Tuning a minibinder against AhpD

The target was the alkyl hydroperoxide reductase AhpD from Pseudomonadota, an enzyme involved in bacterial peroxide defence. Its binding site combined a helical surface of hydrophobic and charged side chains with a proline-rich C-terminal loop.

Target sequence: MTQAARINDFYHAAPASLQAMIALSTSVKKSSLGIRLVELVNLRISQINGCGVCIDMHWRDLIKQGMDPRHVNAIGGWREAPPSFFSASERAALNWAEAANALPHQQPGDDDFAQLKAHFDDNQIIELSYGIAVIRGWNVINASLHNQIPEVPAPGF

Starting binder, 78 residues: DKGEQLAQEIINHLMSGNPSLDVDPEELADELSKADDLDYVYSHLQLAKEFAAADPDLEEFAEEVEEIIELFEEEINN

All structures and changes in binding described here were computed, and none was measured. Substitutions always refer to the binder.

The first mutant, p.Asn18Asp + p.Val23Leu, altered the loop after helix 1, where Asn18 grazed target Asp61 and Lys64 and Val23 rested on target Pro155. It ranked lower than the start. No reliable binding pose emerged, leaving the cause open.

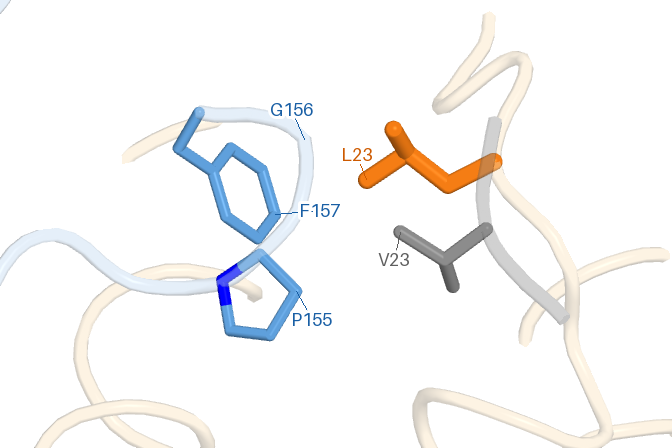
The p.Val23Leu substitution by target Pro155, Gly156 and Phe157, with the old side chain gray, the new one orange and target residues blue. Dashes in these pictures mark polar contacts in a single prediction; a bond that most other predictions lack is treated as absent in the text.

In p.Gln5Glu + p.His44Tyr, the original Gln5 in helix 1 hydrogen-bonded to the backbone of target Glu151 and Val152, while His44 in helix 3 lay against target Tyr11 and His12. The result was a large predicted loss. The binder could not be placed with confidence, and neither substitution could be singled out.

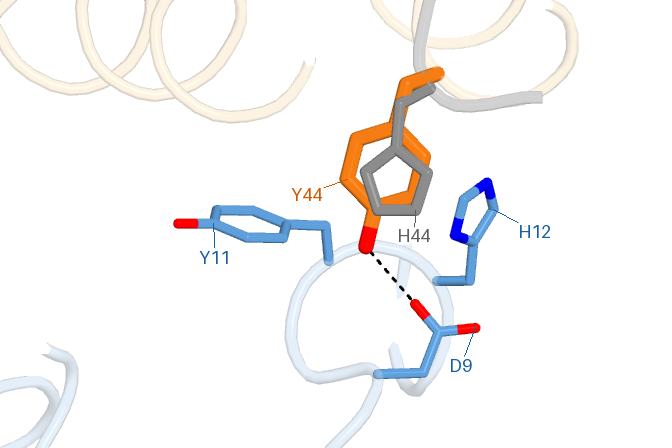
The p.His44Tyr substitution by target Asp9, Tyr11 and His12.

Next, p.Leu14Lys replaced a helix 1 leucine that touched target Ile22. It ranked far worse. The pose was uncertain, but a charge probably suited this hydrophobic contact poorly.

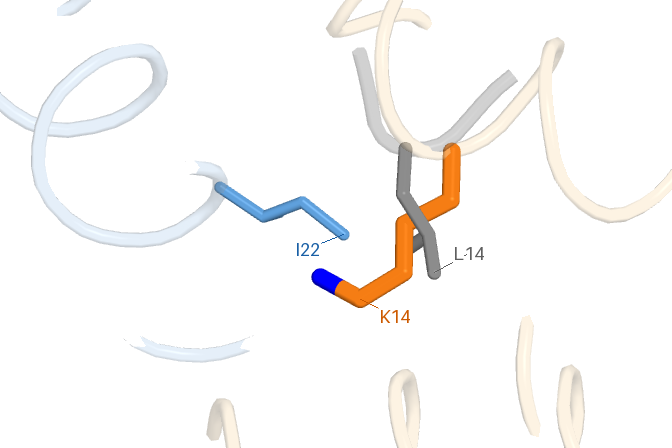
The p.Leu14Lys substitution by target Ile22.

With p.Asp22Pro + p.Leu47Arg, the binder exchanged a loop aspartate that brushed target Gly156 and a helix 3 leucine seated against target Tyr11 and His12. This was expected to reduce affinity greatly. No dependable pose resulted, though either a stiffened loop or a charge in the packing surface could have been responsible.

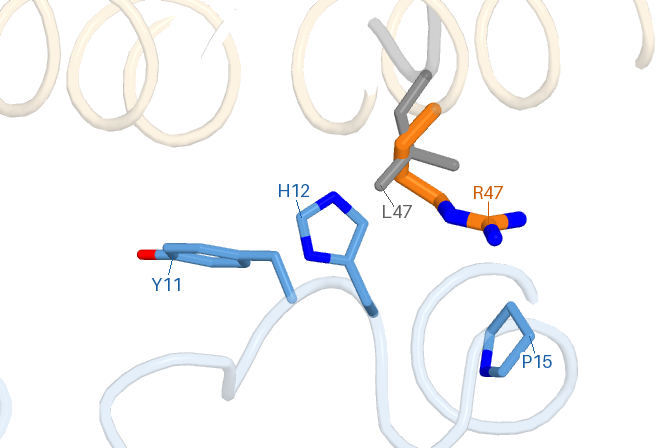
The p.Leu47Arg substitution by target Tyr11, His12 and Pro15.

The mutant p.Glu9Gln + p.Tyr40Gln changed Glu9 in helix 1, which formed a salt bridge with target Arg60 and touched Pro150 and Pro155, and Tyr40 in helix 3, which had no lasting target contact. It ranked far higher and became the best design so far. Gln9 gave up the salt bridge, packed against target Pro150, Ala154 and Pro155, and hydrogen-bonded to the backbone of Val152. An amide can donate a hydrogen bond to a backbone carbonyl, which a carboxylate cannot. That may explain the gain, although the substitutions were never separated and both were carried forward.

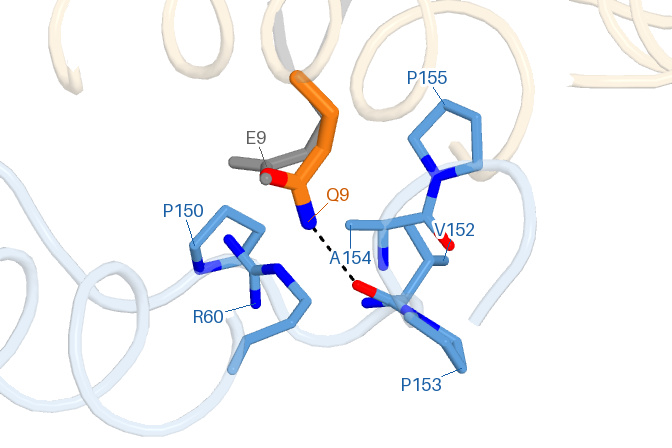
The p.Glu9Gln substitution by target Arg60, Pro150, Val152, Ala154 and Pro155.

On that background, p.Val23Ser + p.Asp55Ser altered two loop residues: Val23, lying on target Pro155, and Asp55, just reaching target Ala23. It ranked far lower. Ser23 hydrogen-bonded to the backbone of target Gly156, Ser55 found no stable partner, and binder Leu6 lost target Val152 and Pro155. The new bond may have been a poor trade for nonpolar packing.

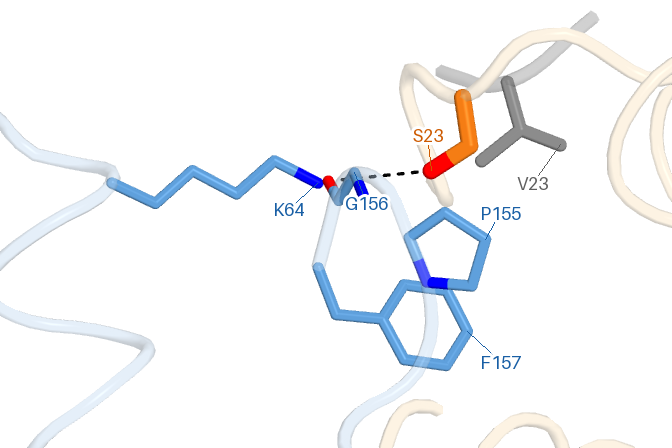
The p.Val23Ser substitution by target Pro155, Gly156 and Phe157.

Then came p.Met15Thr + p.Phe51Asn. Met15 in helix 1 nestled among target Phe10, Tyr11, Leu18, Ile22 and Trp138, while Phe51 in helix 3 covered target Pro15, Leu18, Gln19 and Ile22. The predicted loss was large, and no convincing pose remained. Smaller, polar side chains probably could not fill this hydrophobic patch, though each one's share was unknown.

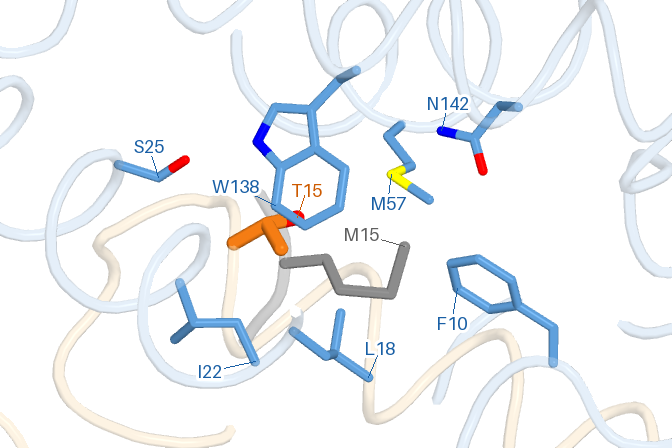
The p.Met15Thr substitution, overlaid on the earlier pose, among target Phe10, Leu18, Ile22 and Trp138.

Before p.Ser16Phe + p.Asn18Ser, Ser16 at the end of helix 1 touched target Met57 and bonded through its backbone to Lys29, and Asn18 hydrogen-bonded to target Lys29 and Asp61. The mutant ranked worse. Phe16 added contacts with target His58 and Trp138, but Ser18 made only a backbone bond to target Asp61. Crowding or the thinner polar network may have outweighed the extra packing.

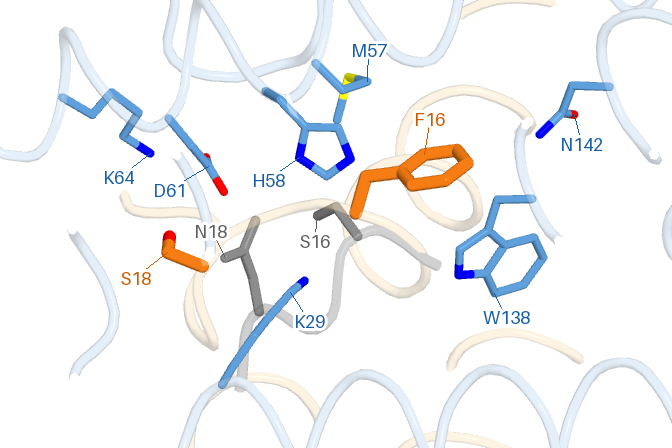
The p.Ser16Phe + p.Asn18Ser pair by target Lys29, Met57, His58, Asp61 and Trp138.

Two leucines changed in p.Leu6His + p.Leu47Phe: Leu6 in helix 1, against target Val152 and Pro155, and Leu47, against target Tyr11 and His12. A large predicted loss followed. Phe47 additionally reached target Leu18, and His6 hydrogen-bonded to the backbone of target Val152, while binder Gln5 and Gln9 lost their bonds there. Histidine may have displaced better partners, although the bulkier Phe47 could also have mattered.

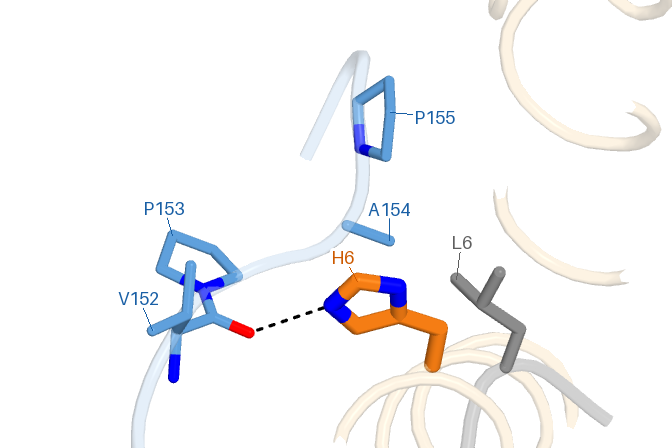
The p.Leu6His substitution by target Val152 through Pro155.

The substitution p.Pro19Met replaced a loop proline with no consistent target contact. It ranked higher and was kept in the best design so far. Met19 lay against target Thr26 and Lys30, and the backbone of binder Met15 gained a hydrogen bond to target Ser25. The long, flexible side chain probably extended the interface by covering the nonpolar parts of threonine and lysine.

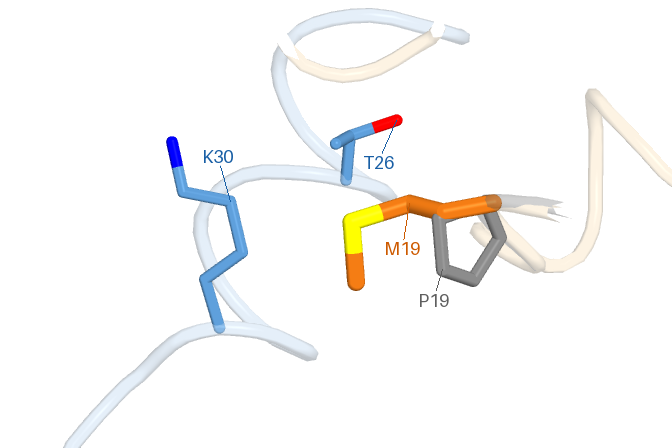
The p.Pro19Met substitution by target Thr26 and Lys30.

In p.His44Asp, the outgoing histidine hydrogen-bonded to target Asp9 and packed against Asp9, Tyr11 and His12. The ranking was essentially unchanged. Asp44 sat near the like charge of target Asp9 but hydrogen-bonded to His12, and binder Gln40 picked up a bond to target Asp9. These effects may have cancelled out.

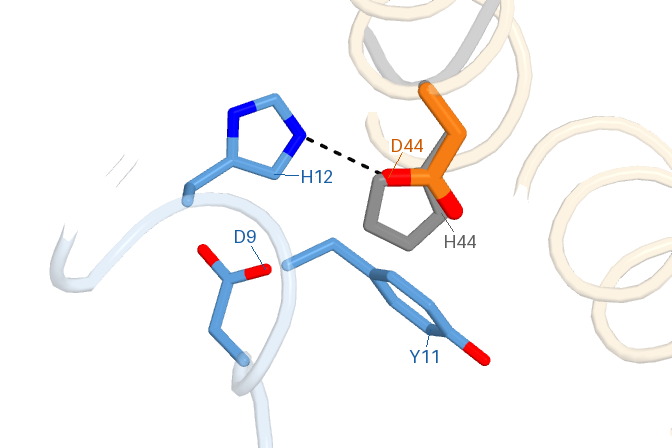
The p.His44Asp substitution by target Asp9, Tyr11 and His12.

The mutant p.Leu21Val shortened a loop side chain resting on target Phe157. It ranked lower. Val21 touched the same ring, so the contacts did not explain the difference.

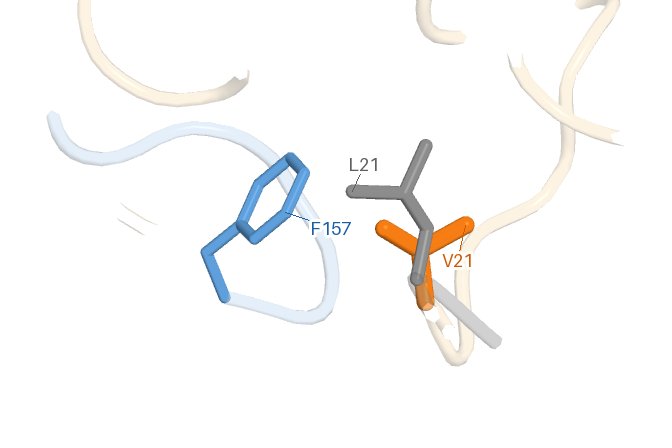
The p.Leu21Val substitution by target Phe157.

For p.Leu6Glu + p.Ser16Pro, the starting point had Leu6 against target Ala154 and Ser16 hydrogen-bonded to target Lys29 and Asp61. The pair was expected to reduce affinity. Glu6 still touched target Ala154, while Pro16 kept the backbone bond to target Lys29 and leaned on Met57 and His58. Elsewhere, binder Gln5 lost target Pro150 and Glu151. Proline may have strained the helix end, but its effect was not isolated.

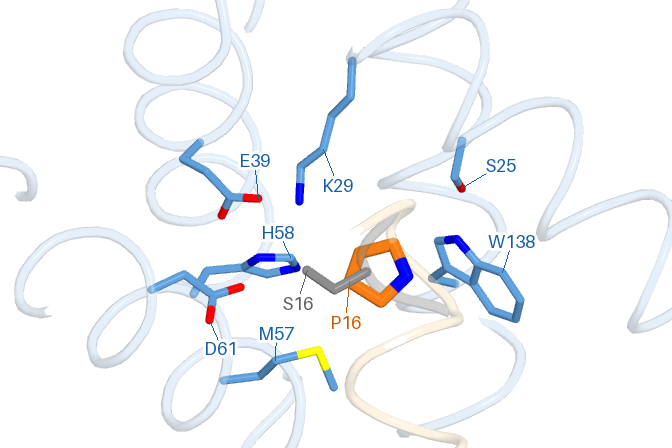
The p.Ser16Pro substitution by target Lys29, Met57, His58 and Asp61.

Next, p.Gln5Arg replaced the glutamine that touched target Pro150 and bonded to the backbone of Glu151. It ranked worse. Arg5 only skimmed target Gln148, and binder Lys2 lost target Val152, suggesting that the longer, charged side chain fitted this loop less well.

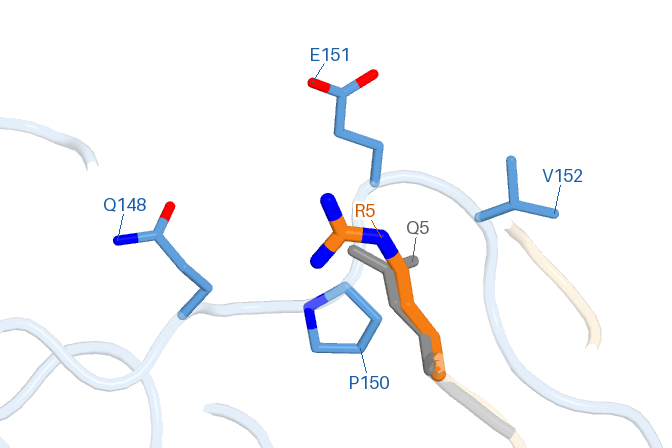
The p.Gln5Arg substitution by target Gln148, Pro150, Glu151 and Val152.

The substitution p.Leu14Lys recurred on the updated design, where Leu14 still met target Ile22. It gave a large predicted loss. Lys14 kept that contact and hydrogen-bonded to target Thr26, but binder Met15 lost its backbone bonds to target Ser25 and Trp138, and binder Ser16 lost a bond to target Lys29. Accommodating the charge apparently unsettled the end of helix 1.

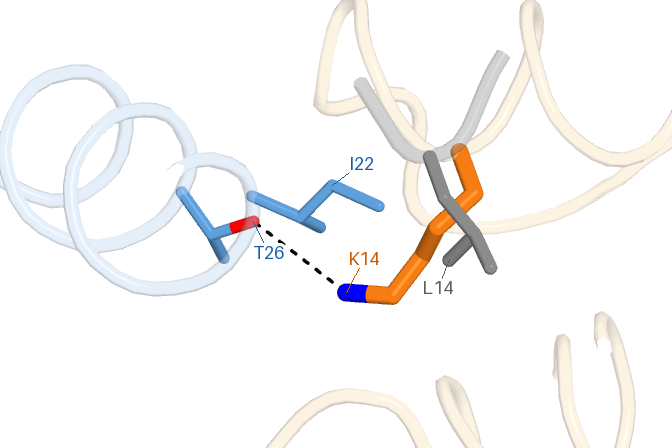
The p.Leu14Lys substitution by target Ile22 and Thr26.

In p.Leu6Ala + p.Ser16Ala, alanines replaced the leucine touching target Ala154 and the serine bonded to target Lys29 and Asp61. This brought a predicted gain, and both were kept. Ala6 hardly reached target Ala154 and Ala16 retained only its backbone bond to target Lys29, but in binder helix 2, Leu28 now met target Phe157 and Glu31 met target Pro155. Alanine favors helices, and less bulk may have let the target loop settle against helix 2. Neither substitution could be credited alone.

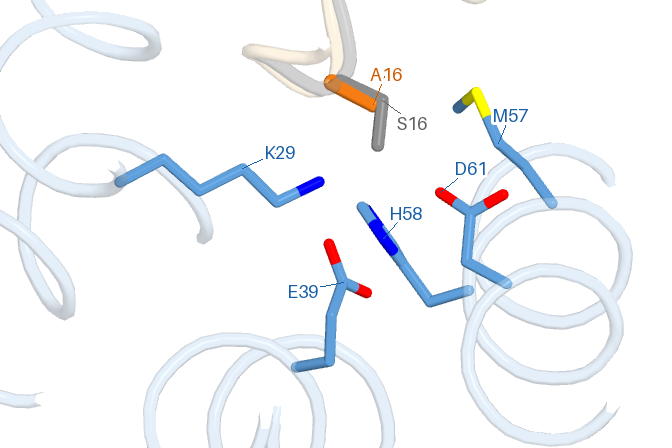
The p.Ser16Ala substitution by target Lys29, Met57, His58 and Asp61.

That mutant was the best overall. It carried p.Leu6Ala + p.Glu9Gln + p.Ser16Ala + p.Pro19Met + p.Tyr40Gln and ranked far higher than the start, with a confidently predicted interface.

Final sequence: DKGEQAAQQIINHLMAGNMSLDVDPEELADELSKADDLDQVYSHLQLAKEFAAADPDLEEFAEEVEEIIELFEEEINN

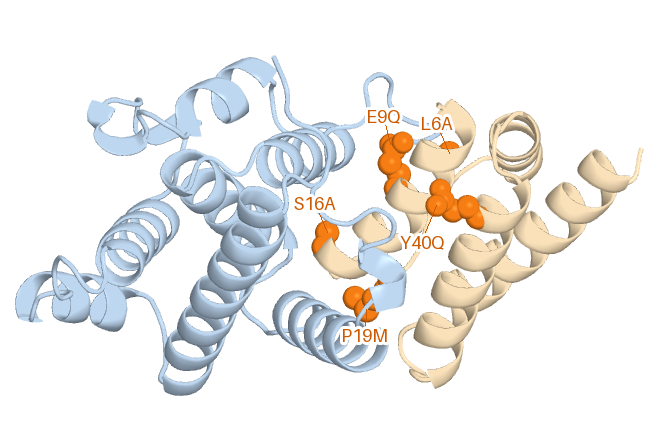
The final complex, with the target pale blue, the binder pale orange and side chains that differ from the start as orange spheres.

The predictions favored a hydrophobic centre of binder Leu14, Met15, Leu47 and Phe51 over the target patch around Tyr11, Leu18, Ile22 and Trp138, extended by binder Met19 toward target Thr26 and Lys30. Along the target's C-terminal loop, they favored neutral glutamines at binder positions 5 and 9 and nonpolar Leu21 and Val23. Alanines at binder positions 6 and 16 did well together, binder Asn18 supplied hydrogen bonds to target Lys29 and Asp61, and binder position 44 accepted histidine or aspartate.

The clearest binder changes to avoid were lysine at 14, arginine at 5 and valine at 21. Paired substitutions also argued, less directly, against small polar residues at 15, 23 and 51, arginine or phenylalanine at 47, and phenylalanine or proline at 16.